# Fitting a minibinder to a DUF4286 protein

A binder that lies along a β-strand has to solve two chemical problems at once. Backbone groups need hydrogen-bond partners at just the right distance and angle, while the side chains around them, whether charged, polar or greasy, each need suitable company. That is the situation on the DUF4286 domain-containing protein from Cysteiniphilum, where the site takes in strands, loops and a neighboring helix.

The target sequence: MIKYEVTLYVSKEIDTVFFQWLEQHAAEMLKYNGFVSAKLYQQLECEGNSKVFVACYELETLEHLDDYLKNHAQAMREDGVRKFGDKFSATRRVLALERALIAHTSVI

The starting design, an 87-residue minibinder: QSRRARERRGRAAFDFLQALRRAYDRYKRRRDRGEDVDGEFRAAVDRQARSLEPEDRDEVASLAMEAAQSPDDDLGDVNLFLNRDAF

Backbone model:
């Protein structure tokens, strides 16, 4: 399991419209091979005059992510820049799941 | 550490883009009035780019000056470059 995490620094003047776009963008990403889920977060500890969103995509394999990045990511990035120009920036990281720990249940 | 460094770079890129938009809008208005301000704009871009990673500064300056030569009010190529590792 691969986590592809995108952090988006967004001008407060466009934050609502940007998040609506981000919802549509994430739904489109889920159509690509190997994408399992998308979770969209707002970062609560923010400095400066920006809203900060975090898009967390889960993928089955790194090969699926590499295929997306090679074949589709440029067009998806160009769509965001065409619509919002210089009012946002983004960074990313890629994580491989090493361990999943689950809270205890009372069923035992 | 790595997360903090990534956050600092993302905020620096966002702040740079805001400052670049302001400088570009001033430059375009002055140029449209017939002023010769390309040197002043380049100096402003270079000054603002000091907050970016050293490896990005030359390409950002080149892209900003290309936008200055365009009739369009568009800094999209600068944004595409700064966000090249995202989406």
């Amino acid at each position: 399991m691969i986590k592809y995490e995108v952090t988006l620094y967004v001008s407060k003047e466009i934050d609502t419209v940007f998040f609506q776009w981000l919802e549509q963008h994430a739904a489109e990403m889920l159509k690509y091979n190997g994408f399992v889920s998308a979770k969209l977060y707002q970062q609560l500890e923010c400095e400066g005059n920006s809203k900060v969103f975090v898009a967390c995509y889960e993928l089955e394999t790194l090969e699926h992510l590499d295929d997306y990045l090679k074949n589709h990511a440029q067009a998806m990035r160009e769509d965001g820049v065409r619509k919002f120009g210089d009012k946002f920036s983004a960074t990313r990281r890629v994580l491989a799941l090493e361990r999943a720990l689950i809270a205890h249940t009372s069923v035992i | 550490q790595s997360r903090r460094a990534r956050e600092r770079r993302g905020r620096a890129a966002f702040d740079f883009l805001q400052a670049l938009r302001r400088a570009y809008d001033r430059y375009k208005r002055r140029r449209d009035r017939g002023e010769d301000v390309d040197g002043e704009f380049r100096a402003a871009v270079d000054r603002q780019a000091r907050s970016l990673e050293p490896e990005d500064r030359d390409e950002v300056a080149s892209l900003a000056m290309e936008a200055a030569q365009s009739p369009d009010d568009d800094l999209g190529d600068v944004n595409l470059f700064l966000n090249r590792d995202a989406f």

All structures and binding effects here are computed, and none has been tested experimentally. Each candidate is built on the current lead, the best design so far, and compared with it.

## The strand and the pocket beside it

The first candidate is G10→F, and predicted affinity drops sharply. Binder G10, in helix 1, makes a backbone hydrogen bond to target S89. With phenylalanine there, the model finds no reliable binding arrangement. A plausible reading is that the helix runs too close to the target's strand to admit a ring.

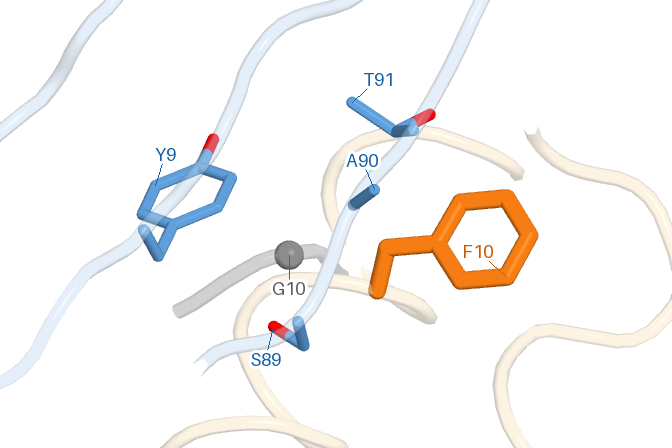
G10→F near target Y9, S89, A90 and T91, with the old side chain in gray, the new one in orange and target residues in blue. Here and below, any dashes link polar atoms that lie close in one sampled model; a bond that most other predictions lack is treated as absent in the text.

The N79→K + F87→Y variant is modeled to bind far less tightly than the current lead. Binder N79, in helix 4, rests against target V81 and G85 and hydrogen-bonds to the backbone of G85 and F88. Binder F87, at the end of the tail, nestles among target L8, W21, R77 and F88. A longer, charged lysine or a hydroxyl in a largely greasy pocket could each be disruptive, but the variant has no dependable pose and the two effects cannot be separated.

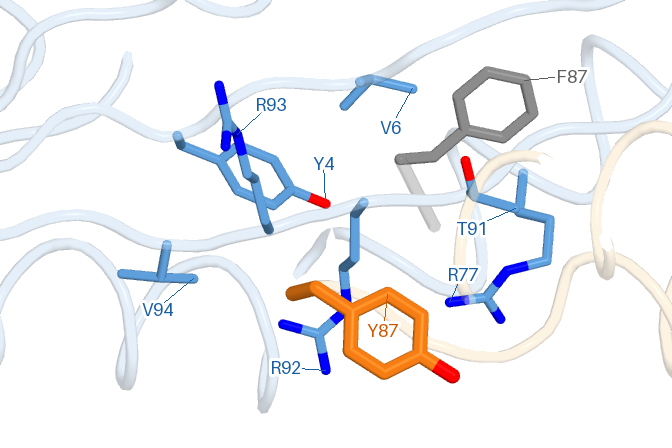
F87→Y, laid onto the earlier design's pose, near target Y4, V6, R77 and R92.

## Along helix 1

With R6→A + R50→E built in, the target is expected to find the binder an essentially unchanged partner. Binder R6 forms a salt bridge with target E5, hydrogen-bonds to T7 and lies against T91 and R93. Alanine only grazes T91, and binder position 50, in helix 2, has no lasting target contact either way. Arginine's attractions may be offset by its closeness to the positive target R93.

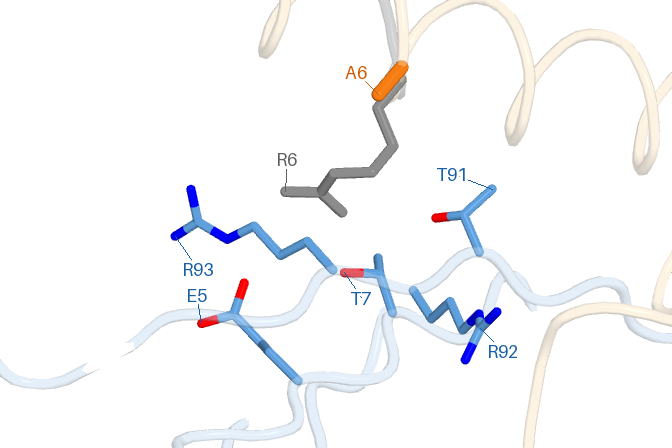
R6→A near target E5, T7, T91 and R93.

The F14→N + R21→V candidate is predicted to bind more weakly. Binder F14 spreads its ring across target Y9, V10, S11, S50, K87 and F88, while binder R21 forms a salt bridge with target D86. The smaller replacements give up both an aromatic surface and a charge pair, and no convincing complex emerges. Either loss could be responsible.

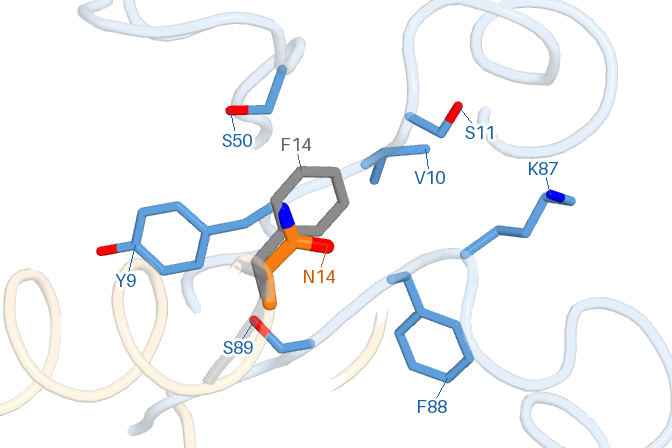
F14→N, laid onto the earlier design's pose, near target Y9, V10, S11, K87 and F88.

For R6→D + R84→Y, predicted affinity stays about level. Aspartate loses the arginine's bonds and only brushes target T91 and R92. In the tail, tyrosine keeps the hydrogen bond to target R77, which uses the binder's backbone and so needs no particular side chain. Elsewhere, binder R3 moves against the like-charged target R93, and binder L75 meets target D86.

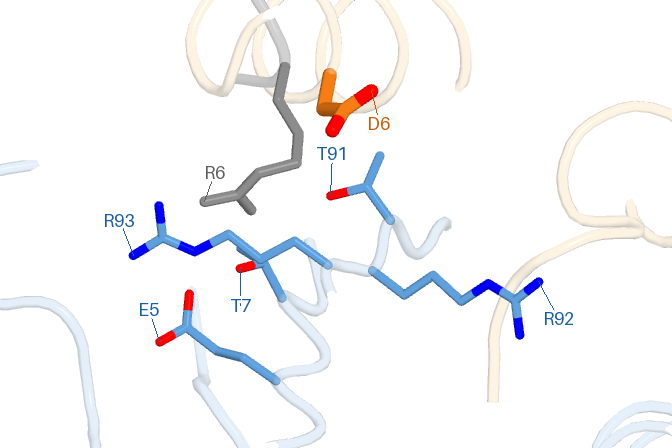
R6→D near target E5, T7, T91, R92 and R93.

The R6→E + G10→A variant is computed to bind less tightly than the current lead. Glutamate makes no sustained contact with the target. Alanine keeps the backbone bond to target S89 and adds contact with Y9 and T91, yet added contact need not mean a better fit. Given the phenylalanine result, even a methyl group may crowd position 10, though the glutamate could also contribute.

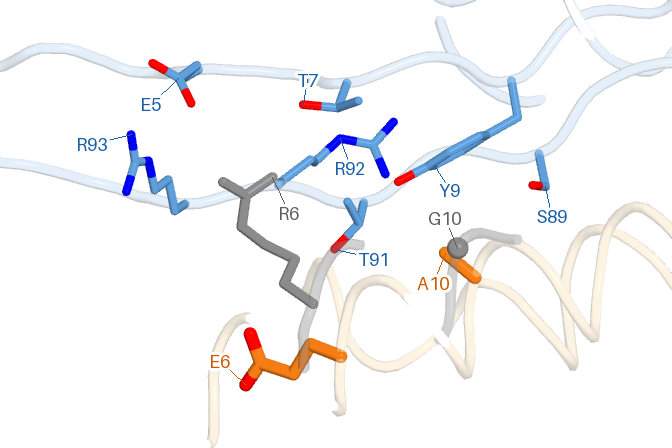
R6→E + G10→A near target E5, Y9, S89, T91 and R93.

## Around the target's D86 loop

Introduce L17→V, and the target is predicted to find a much looser partner. Binder L17, in helix 1, leans on target D86, and with valine the complex can no longer be placed with confidence. Valine is shorter and branches right beside the backbone, so it may lack the reach or suit the helix poorly. The modest original contact hardly accounts for so large an effect.

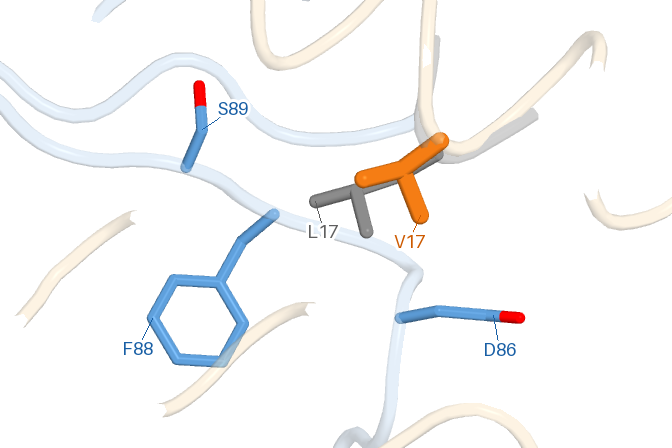
L17→V near target D86, F88 and S89.

The R21→Y + N83→E candidate is expected to bind far more weakly, and it yields no trustworthy pose. Tyrosine cannot reproduce binder R21's salt bridge to target D86. Binder N83, in helix 4, touches target S89 and hydrogen-bonds to the backbone of A90, and glutamate is longer and cannot donate a hydrogen bond as an amide can. Either mismatch might explain the result.

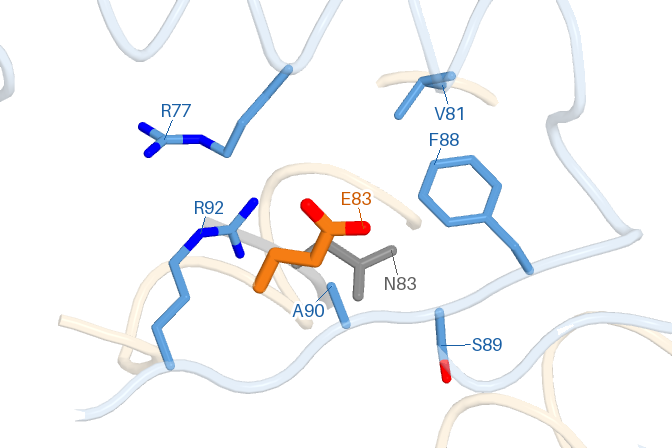
N83→E near target F88, S89, A90 and R92.

R6→Q + N79→A sends predicted affinity steeply down. Glutamine cannot keep binder R6's salt bridge to target E5, and alanine removes the amide that binder N79 offers to the backbone around target G85. The resulting pose is too uncertain to read. Since other replacements at position 6 have been tolerated, position 79 is the likelier cause, although this pair cannot establish that.

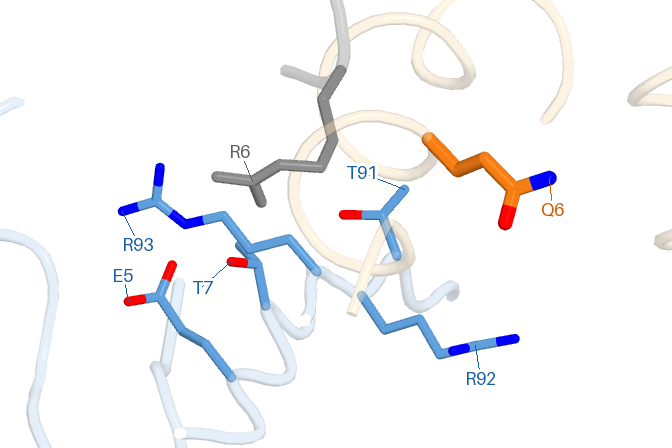
R6→Q, laid onto the earlier design's pose, near target E5, T7, T91 and R93.

## The aromatic patch and the tail

The F14→W variant is modeled to bind about as tightly as the current lead. Tryptophan covers the same patch, extends to target S89 and adds a hydrogen bond to S50. Meanwhile, binder R6 loses its contacts with target E5, T7 and T91. The patch seems to accommodate a larger ring without rewarding it.

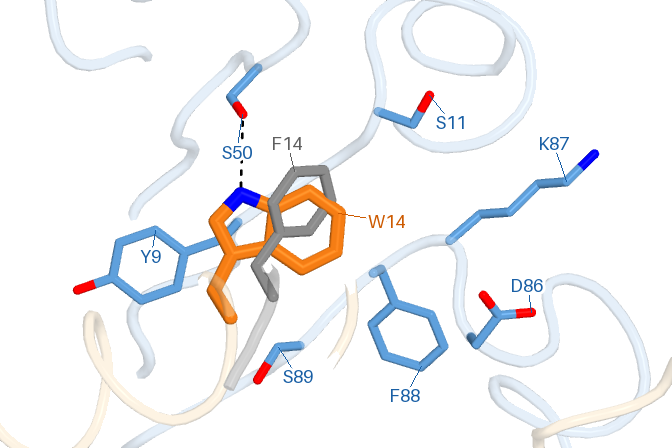
F14→W near target Y9, S11, S50, K87, F88 and S89.

With D85→T in the binder's tail, the target should see a comparable partner, according to the prediction. Threonine preserves the backbone hydrogen bond to target R92, which suggests that the negative charge is dispensable here. Binder R6 again lets go of target E5 and T7, with no evident cost.

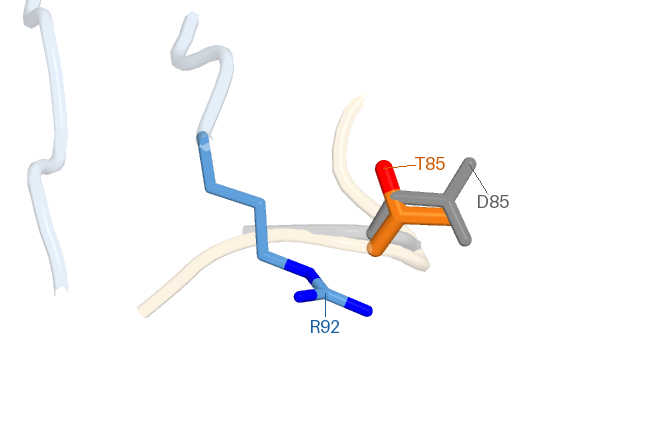
D85→T near target R92.

The R84→L candidate is expected to bind on par with the current lead. Like tyrosine before it, leucine retains the backbone bond to target R77, and binder R6's bonds to target E5 and T7 lapse once more. Position 84 appears to work through its main chain. The starting design remains the current lead.

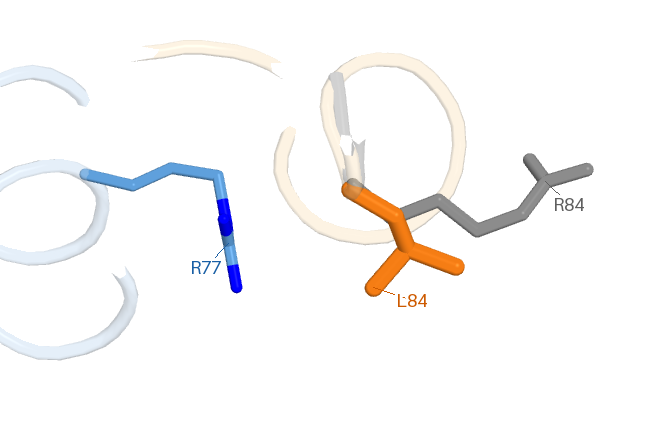
R84→L near target R77.

## Where the helices meet the strand and loops

R6→N raises the predicted affinity. Asparagine gives up the bonds to target E5 and T7, stays against T91 and makes a new hydrogen bond to the backbone of R92. It also removes a positive charge beside target R93, although binder R3 now approaches that residue. Alanine removed the charge too without a gain, so the short amide's backbone bond is the more persuasive explanation. This candidate becomes the current lead.

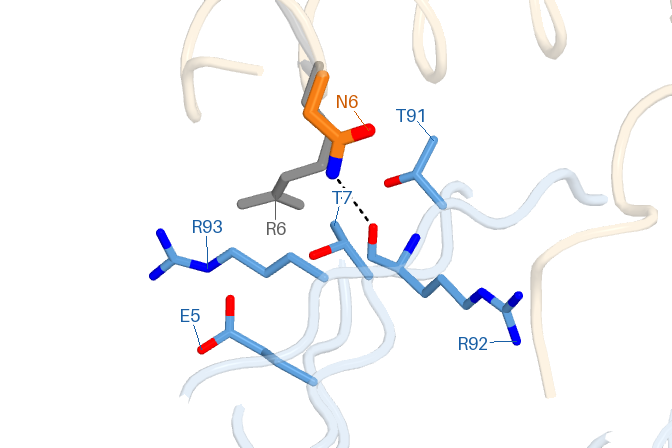
R6→N near target E5, T7, T91, R92 and R93.

The Q18→R + G76→L variant is computed to bind more tightly still. Binder Q18 hydrogen-bonds to the backbone of target D86, whereas arginine reaches target E13 for a salt bridge and lies along K87. In helix 4, G76 scarcely meets target V81, while leucine settles against R82. Nearby, binder N79 shifts toward target D86 and away from V81 and F88, and binder L80 leaves target R77. The charge pair and the added nonpolar surface could each help, and both changes are carried forward.

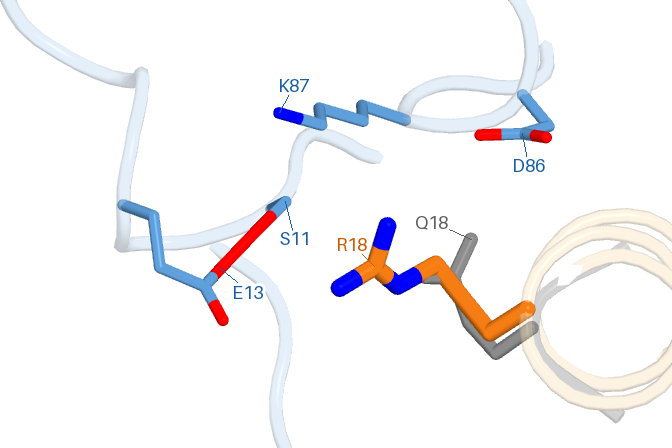
Q18→R near target S11, E13, D86 and K87.

If N79→A is made on its own, the target is expected to find a far looser partner. In the current lead, binder N79 sits against target G85 and D86, and trimming it leaves no credible pose. This isolates a change seen earlier only in a pair. With the lysine candidate also faring badly, asparagine's size and polarity appear well matched to this loop.

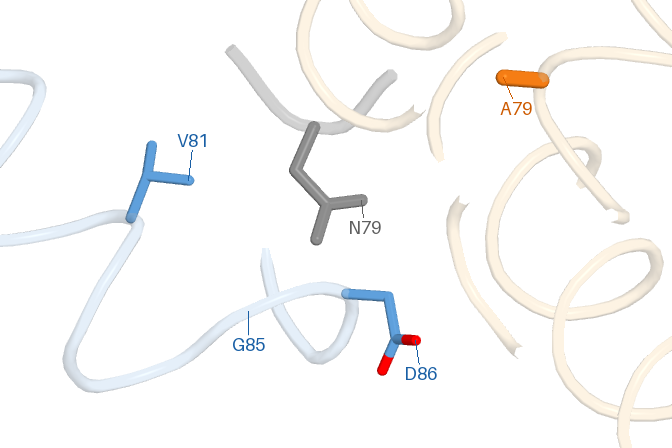
N79→A, laid onto the earlier design's pose, near target V81, G85 and D86.

The L17→I candidate is predicted to show weaker binding. Isoleucine still touches target D86, but binder N6 loses its bond to the target R92 backbone and binder N79 loses contact with D86. A backbone bond gained between binder F87 and target Y4 apparently does not compensate. Isoleucine shares valine's early branch, so shape may matter more here than greasiness alone.

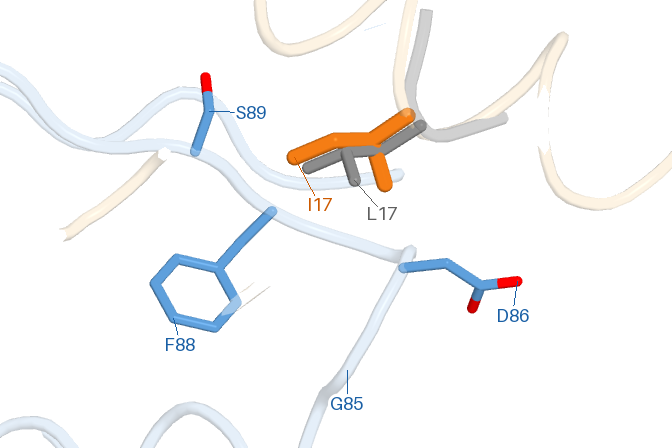
L17→I near target G85, D86, F88 and S89.

With A13→R + K28→R, predicted affinity goes up. Binder A13 only skims target S89, whereas arginine reaches the backbone of A90 and hydrogen-bonds to it. Position 28, further along helix 1, has no persistent target contact with either residue. The new bond is the natural explanation, though neither change is tried alone. Both are kept.

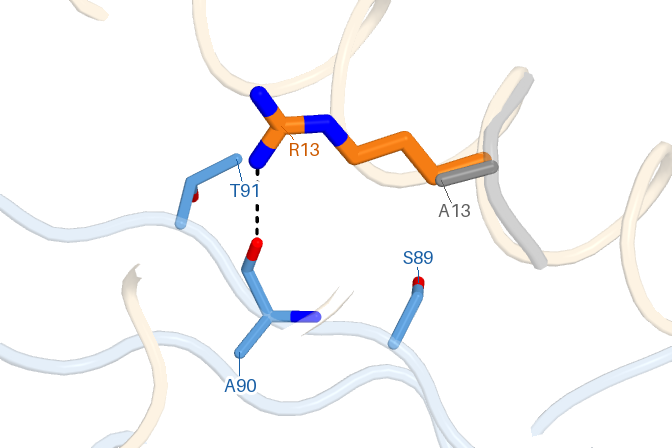
A13→R near target S89, A90 and T91.

## What this target wants from a binder

The best design overall carries R6→N + A13→R + Q18→R + K28→R + G76→L. It has a confidently modeled interface and is predicted to bind far better than the starting design.

Its sequence: QSRRANERRGRARFDFLRALRRAYDRYRRRRDRGEDVDGEFRAAVDRQARSLEPEDRDEVASLAMEAAQSPDDDLLDVNLFLNRDAF

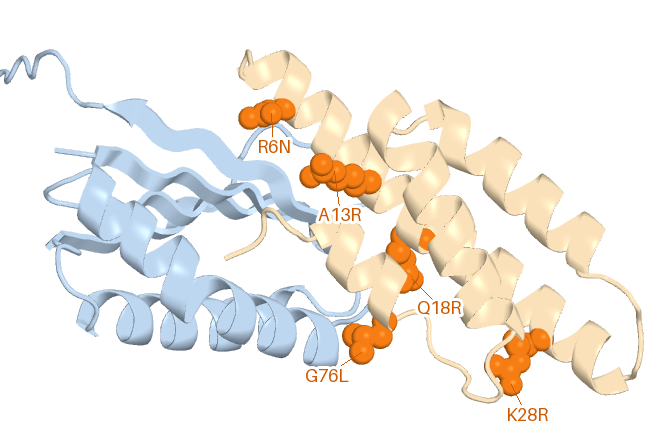
The whole final complex, with the target in pale blue, the binder in pale orange and side chains that differ from the start as orange spheres.

Along the target's strand, the predictions favor side chains that can hydrogen-bond to its backbone: binder N6 to R92, binder R13 to A90, and binder N83 to F88 and A90. They favor glycine at binder position 10, where the helix passes close by, and an aromatic ring at 14, with phenylalanine and tryptophan about equal.

Around the target's loops, the favored design has leucine at binder position 17, asparagine at 79, and arginines at 18 and 21 to pair with target E13 and D86. Binder L76 covers target R82, and binder F87 fills the pocket lined by target L8, F18, W21 and F88. Support for positions 13, 18, 21, 76, 83 and 87 comes only from paired changes and modeled contacts, so their individual worth is less certain. Binder positions 84 and 85 look permissive, provided their backbone bonds survive.

The predictions argue most clearly against bulk at binder position 10, valine or isoleucine at 17, and cutting 79 back to alanine. They also caution against judging a side chain by how much it touches: at position 6, a small amide bonded to the target's backbone is favored over an arginine with a salt bridge.